Substitutions in a nanobody against glycine cleavage system H protein

The target is glycine cleavage system H protein from Hexacorallia: MACIVLRRAAGILPVTLRSAAGNIHKLQAQASRSYSLTRHLLGERKFTKEHEWVSVDNGIATVGVSNYAQEKLGDIVFVQMPEVGDHFDKDTEFGALESVKAASDLFLPLTGKISEINTSLEETPSLVNESPYDNGWIVKMEVENPSELDDLMDEKAYDDFLENIEN

The starting nanobody binder, numbered sequentially along its chain: QVQLVESGGGLVQAGGSLRLSCAASGSISNFPIMGWYRQAPGKQREVVATSLSDGGKYYADSVKGRFTISRDNDKNTVDLQMNNLKPEDTADYYCRASQYSPGGRGVAYWGQGTQVTVSS

Backbone model:
């Protein structure tokens, strides 16, 4: 089973995602809990291979990290967020997550301008762990090029992707 | 804008001790996380120890029991006491700190590094 390496901020060691073969039951239980808590985000979520998710409503995308990513990073204690108004091309670094044992870069799934950052993460970064698909969102952005969504994985494709990196 | 300056590196024989110090140019009392990282030649940078603002600490398995991280909010320093040093501890050691700017933007600061060489 190949481990997924999460990129680290400022060139520190990558986080090697362990094979989840021995953790399948834990992952399934955690995934079920996370999905039931995100009813207002039950719209189509799309995923990157770097484990970011995006959900678009009326040209505004909400971006966070998947339940798989937050489990592999452990308890988040700091979130590096961009400034509102910053512009990024698709797949460029816009921020980072930091736990006591790892820091991982975040890559923006779509090209566009940051319209909002989740200021609750300043006081409560653990929202990324507790509610990755709901209260733990990281940024909102104006979507410049909606066709870029076609390059991303839907939930089934992402589940298949996770199974492949476990095997 | 915070600057971090490491000191205390040098050459030491195996079994010896060194104390690294990271001096910040401003207050560290509200930095959620500060820590020490190291990078050996040809290897990727790795975490050594971290210190949370609430007093929590973390040590990499390879240094646990030998290294101690400490903060001094009055002196604005984060120190790493390294005991029973081994040749595999040879690396450049870097201080890192993460802080929120006004408006919630997060930034991370790195020092320039201090070299530690442990000879057998």
């Amino acid at each position: 089973m190949a481990c997924i390496v999460l990129r680290r901020a400022a060139g520190i060691l990558p986080v090697t995602l362990r094979s989840a073969a021995g953790n399948i039951h834990k992952l399934q239980a955690q995934a079920s809990r996370s999905y039931s808590l995100t009813r207002h985000l039950l719209g189509e979520r799309k995923f990157t291979k770097e484990h970011e998710w995006v959900s678009v409503d009326n040209g505004i995308a909400t971006v966070g990290v998947s339940n798989y990513a937050q489990e592999k990073l452990g308890d988040i204690v700091f979130v590096q967020m961009p400034e509102v108004g910053d512009h990024f091309d698709k797949d460029t670094e816009f921020g980072a997550l930091e736990s006591v044992k790892a820091a991982s870069d975040l890559f923006l799934p779509l090209t566009g301008k940051i319209s909002e950052i989740n200021t609750s993460l300043e006081e409560t970064p653990s929202l990324v762990n507790e509610s990755p698909y709901d209260n733990g969102w990281i940024v909102k952005m104006e979507v410049e090029n909606p066709s870029e969504l076609d390059d991303l994985m839907d939930e089934k494709a992402y589940d298949d992707f996770l199974e492949n990196i476990e095997n | 804008q915070v600057q971090l300056v490491e000191s205390g590196g040098g050459l030491v024989q195996a079994g010896g001790s060194l104390r690294l110090s990271c001096a910040a140019s401003g207050s560290i009392s509200n930095f959620p996380i500060m820590g020490w990282y190291r990078q050996a030649p040809g290897k990727q940078r790795e975490v050594v120890a971290t210190s949370l603002s609430d007093g929590g600490k973390y040590y990499a398995d390879s240094v646990k029991g030998r290294f101690t991280i400490s903060r001094d909010n009055d002196k604005n320093t984060v120190d790493l006491q390294m005991n029973n040093l081994k040749p595999e501890d040879t690396a450049d050691y870097y201080c890192r700190a993460s802080q929120y700017s006004p408006g919630g933007r997060g930034v991370a600061y790195w020092g320039q590094g201090t070299q530690v060489t442990v000879s057998s």

All structures and outcomes here come from computation, not measurement.

Q: Is the T50V+G103Y variant predicted to bind worse than the starting design?

A: Yes, far worse, with no reliable pose. The binder's T50, in CDR2, packs against target V100 and hydrogen-bonds to its backbone, which valine's side chain cannot do. Tyrosine adds bulk where G103, in CDR3, grazes target I117 and T119. Either could be responsible. The start remains the working design.

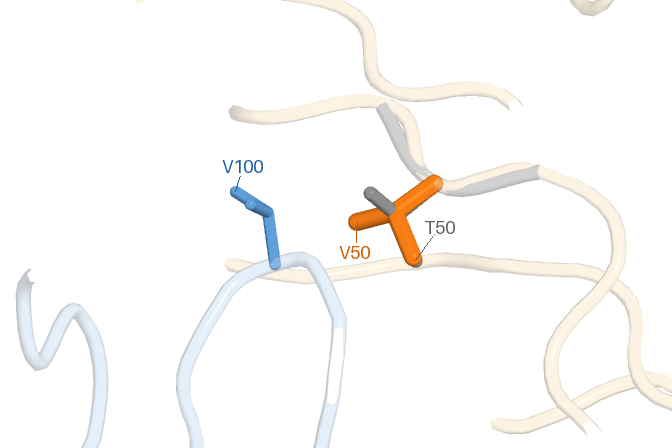
T50V overlaid on the earlier pose near target V100, with the old side chain gray, the new one orange and target residues blue. Only one of the repeated predictions is pictured each time, with dashes for its possible hydrogen bonds; a bond that most other predictions lack is treated as absent in the text.

Q: After I33F+S98Y, is the binder expected to attach better?

A: No, much less well, and its placement is uncertain. I33, in CDR1, rests on target V77, F78 and E98, while S98, in CDR3, touches F78 and hydrogen-bonds to E98. Two new rings may overcrowd this patch.

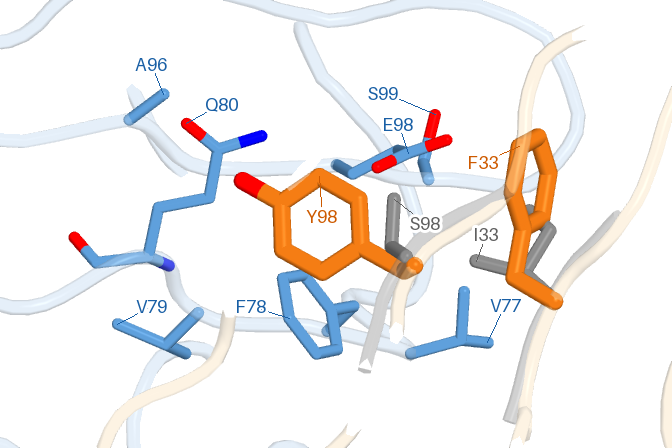
I33F+S98Y overlaid on the earlier pose near target V77, F78 and E98.

Q: Could Y58E+G104Y cost the binder some of its predicted grip?

A: Yes, the grip loosens greatly, leaving no dependable pose. In CDR2, glutamate replaces a ring that lies against target V100 and K101, probably a poor trade beside valine. Tyrosine also enlarges G104, which skims target M81, I117 and E122.

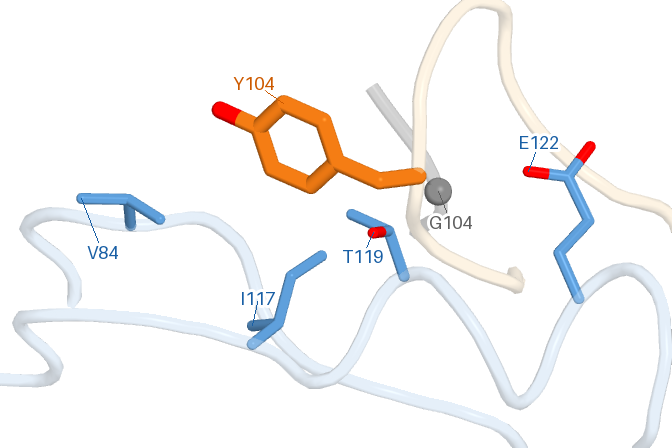
G104Y near target I117, T119 and E122.

Q: What does P32V+R105K do to modelled binding?

A: It enhances binding. V32, in CDR1, packs on target F78 as proline did. K105, in CDR3, still touches target E83 but loses arginine's salt bridge there and its contact with P82. The binder's I33 also leaves target V77 and F78. These contacts do not explain the gain. This variant becomes the working design.

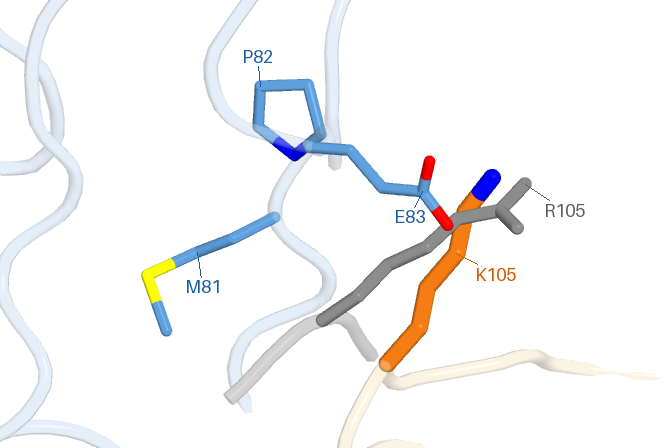
R105K near target M81, P82 and E83.

Q: Say we introduce I33L+Y100S. Gain, loss or no real change in predicted binding?

A: A large loss, with no settled pose. Leucine reshapes the side chain touching target E98. Serine removes the CDR3 ring that packs against target F78 and E122, and is probably too small to replace it.

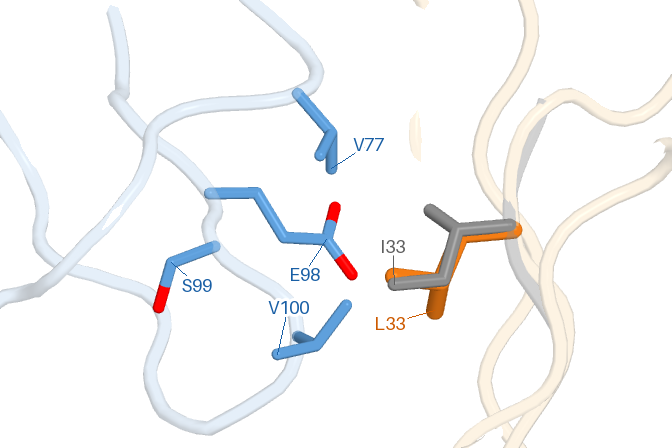
I33L overlaid on the earlier pose near target V77, E98 and V100.

Q: Is I33S+G104E computed to bind worse than the working design?

A: Yes, far worse, and it cannot be placed reliably. Serine offers less surface than I33 for packing on target E98. G104 lies close to target E122, so a glutamate there may meet repulsion.

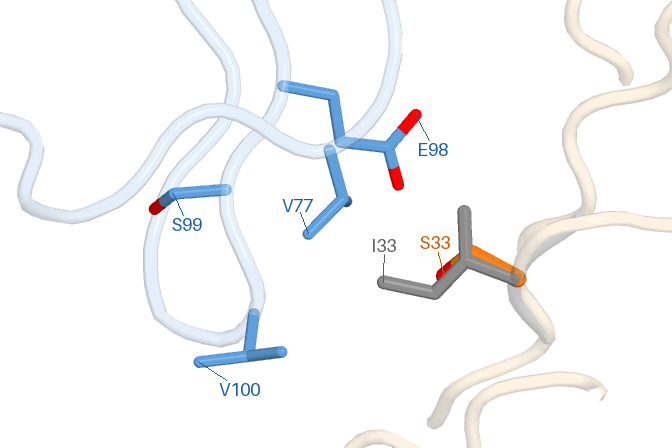
I33S overlaid on the earlier pose near target V77, E98 and V100.

Q: Does T50F+G104A+G106A make the modelled binder attach better?

A: No, far less well, with no trustworthy pose. Phenylalanine puts a ring where T50 hydrogen-bonds to the backbone of target V100. The alanines may stiffen CDR3 where its glycines brush target E122, F78 and Q80. These effects cannot be separated.

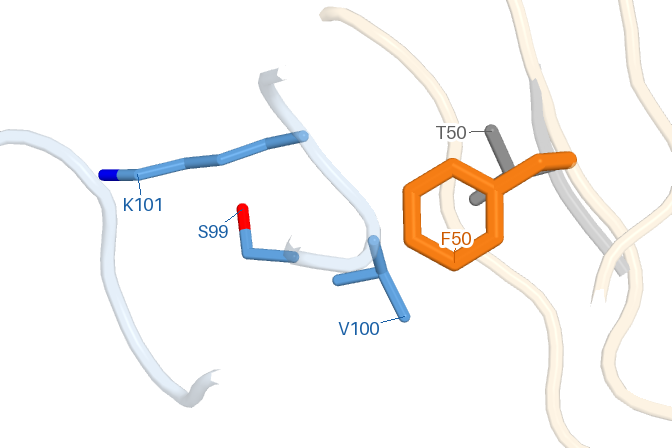
T50F overlaid on the earlier pose near target S99, V100 and K101.

Q: Could I33L+V107Y weaken the predicted grip?

A: Yes, the grip loosens. L33 packs on target E98 as isoleucine did. In CDR3, V107 grazes target F78 and Q80, whereas Y107 grazes only F78. Such similar contacts leave the decline unexplained, and the working design stays.

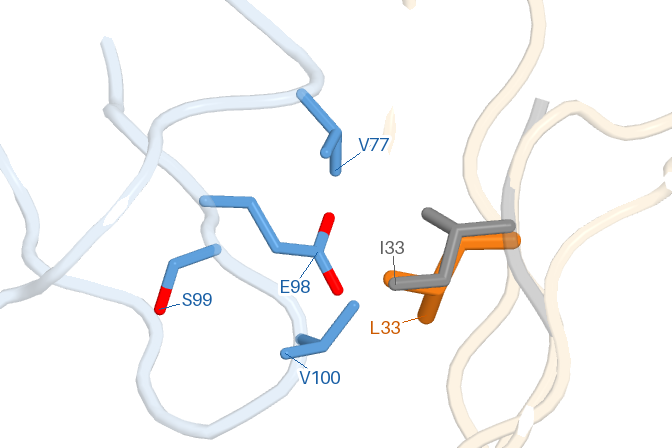
I33L near target V77, E98 and V100.

Q: How does I33Y+A108G affect computed binding?

A: It impairs binding severely, and the pose becomes uncertain. Tyrosine may be too bulky for I33's place against target E98. Glycine removes a CDR3 methyl group that only skims target Q80, and may loosen the loop.

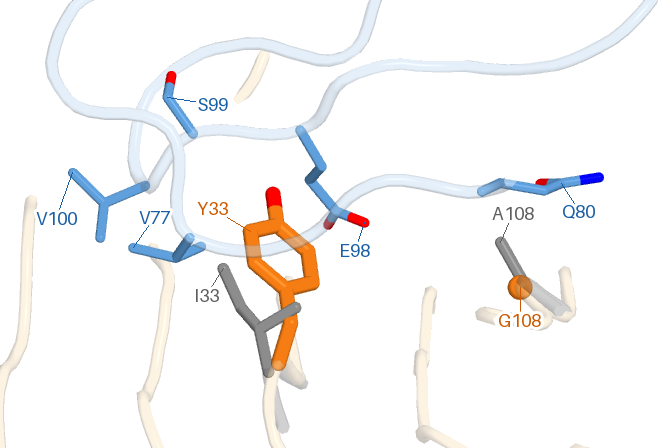
I33Y+A108G overlaid on the earlier pose near target V77, Q80 and E98.

Q: Suppose we make R96D+S98M. Is the prediction a gain, a loss or no real change?

A: A large loss, without a credible pose. Both CDR3 residues hold target E98, R96 by a salt bridge and S98 by a hydrogen bond. Aspartate brings a like charge toward that glutamate and methionine has no hydroxyl, so both bonds are presumably forfeited.

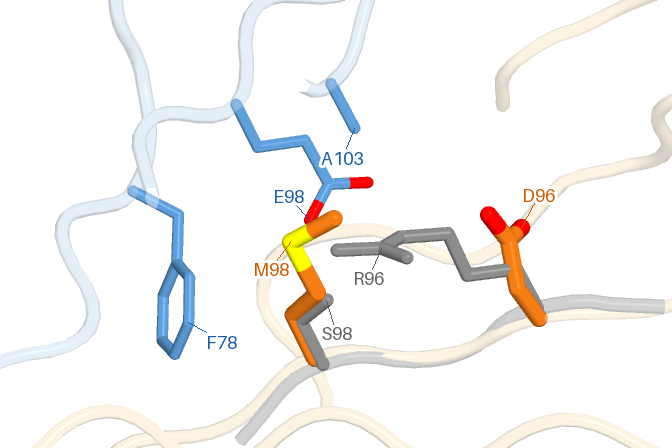
R96D+S98M overlaid on the earlier pose near target F78, E98 and A103.

Q: Is N30S+V107Y expected to bind worse than the working design?

A: No, it is better, and both substitutions are carried forward. Position 30, in CDR1, has no lasting target contact before or after. Y107 again just brushes target F78, without valine's light touch on Q80. The contacts offer no explanation, though the result suggests I33L was the liability in its earlier pairing with V107Y.

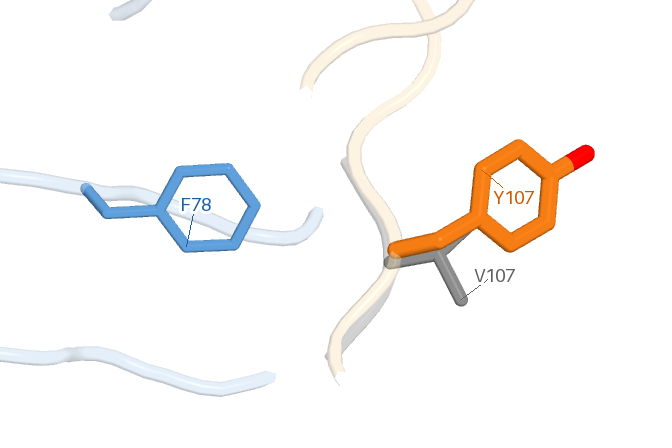
V107Y near target F78, with the old binder overlaid on the new pose.

Q: After T50G+K57T+Q99F, is the binder predicted to attach better?

A: Yes, it attaches better and becomes the working design. G50 gives up threonine's packing and hydrogen bond with target V100. Position 57, in CDR2, remains without steady contact, and position 99, in CDR3, still only grazes target F78.

The pose shifts, however. The binder's I33 moves from target E98 and V100 back onto V77 and F78, its L52 leaves V100, and its framework Y37 gains a hydrogen bond to E98. Removing the side chain at 50 may allow this resettling, but no substitution is tested alone.

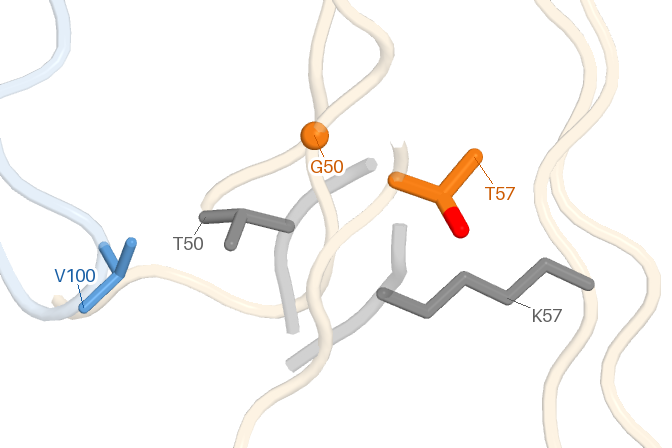
T50G+K57T with target V100.

Q: Might I33N+Y58M cost the binder some modelled grip?

A: Yes, a great deal, and no reliable pose emerges. Polar asparagine seems ill suited to I33's hydrophobic partners, target V77 and F78. Methionine stays hydrophobic but lacks the flat ring that Y58 now lays against target V77 and V100.

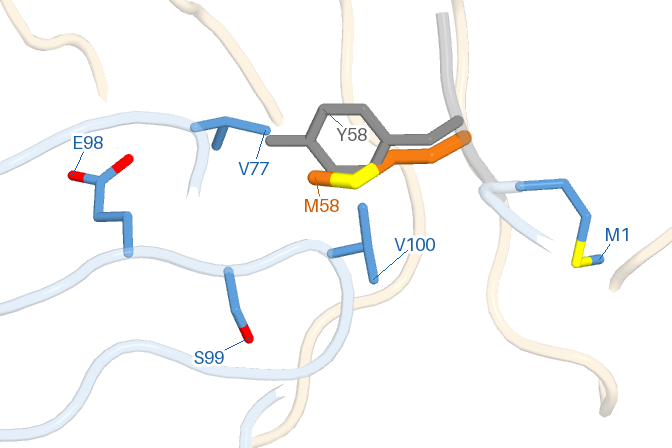
Y58M near target V77, E98 and V100.

Q: What is Y100F+G103F expected to do to binding?

A: It impairs binding heavily, leaving the placement in doubt. Y100 packs on target F78 and E122 and hydrogen-bonds to the backbone of V79. Phenylalanine keeps the ring but lacks the hydroxyl for that bond. The new ring at 103 could also crowd target I117 and T119.

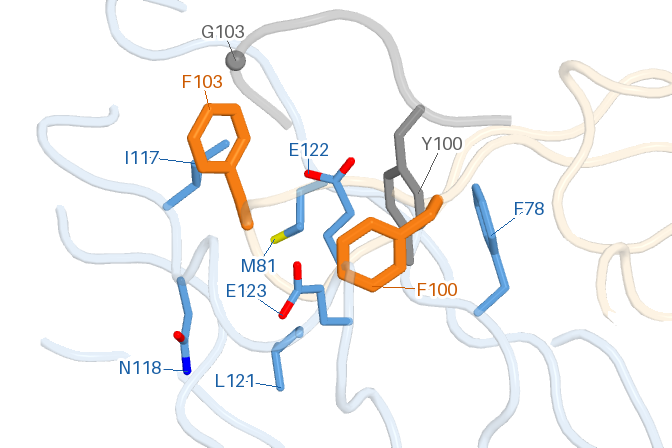
Y100F+G103F overlaid on the earlier pose near target F78, I117 and E122.

Q: Say we try Y58L+G103S. Gain, loss or no real change in computed binding?

A: A large loss. Where Y58 packs on target V77 and V100, leucine scarcely reaches V100. S103 skims target I117 and T119 just as glycine did. The lost packing is the likelier cause, though it is not isolated.

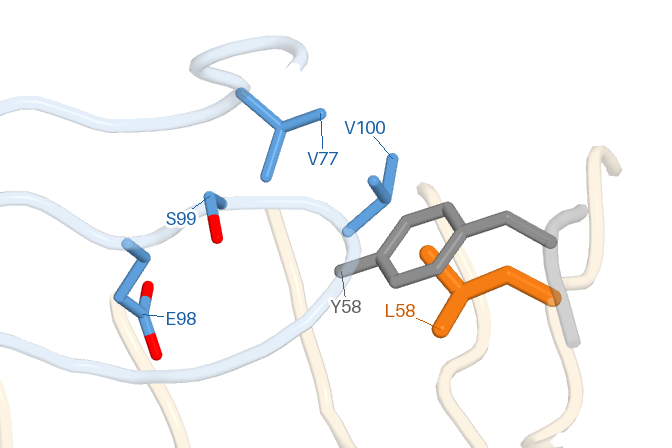
Y58L near target V77, E98 and V100.

Q: Is Y58G+R96G+Y100F predicted to bind worse than the working design?

A: Yes, far worse, with no dependable pose. It removes the ring against target V77 and V100, the salt bridge to E98 and the hydroxyl that bonds to V79's backbone. Any of these could matter.

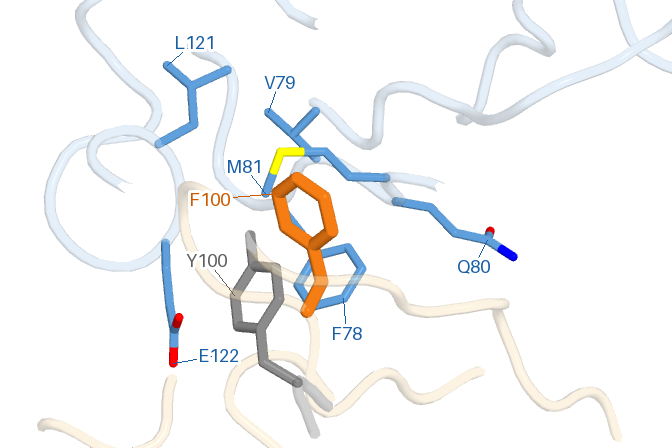
Y100F overlaid on the earlier pose near target F78, V79 and E122.

The best design overall carries N30S+P32V+T50G+K57T+Q99F+R105K+V107Y. It is predicted to bind far better than the start, with a confidently modelled interface.

Its sequence is: QVQLVESGGGLVQAGGSLRLSCAASGSISSFVIMGWYRQAPGKQREVVAGSLSDGGTYYADSVKGRFTISRDNDKNTVDLQMNNLKPEDTADYYCRASFYSPGGKGYAYWGQGTQVTVSS

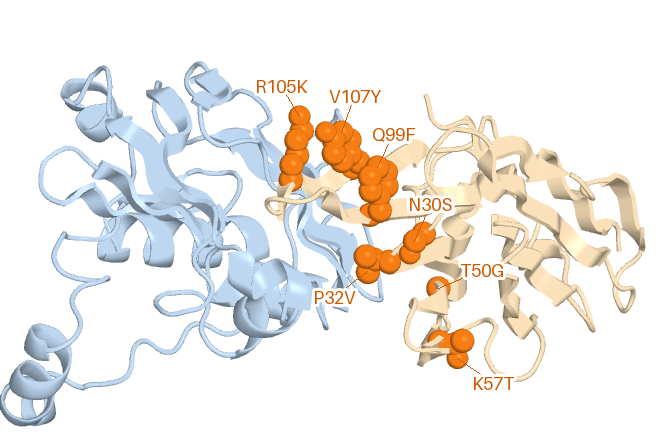
The final complex, with the target pale blue, the binder pale orange and side chains that differ from the start as orange spheres.

The predictions favor a binder that covers the target's hydrophobic V77, F78 and V100. The binder's V32 packs on F78, I33 on V77 and F78, and Y58 on V77 and V100. Isoleucine at 33 and tyrosine at 58 appear preferred, since every variant replacing either fares worse.

They also favor polar partners around target E98: a positive R96 and the hydroxyls of S98 and Y37. The binder's Y100 supplies both a ring against target F78 and E122 and a hydrogen bond to V79's backbone. In the final model, K105 forms a salt bridge with target E83, while G106 and framework V47 make backbone hydrogen bonds with target M81 and K101, respectively.

The predictions disfavor bulk at binder positions 50 and 98, negative charge facing target E98, and replacing the CDR3 glycines at 103, 104 and 106. Because every trial combines substitutions, each preference for a single position remains an inference.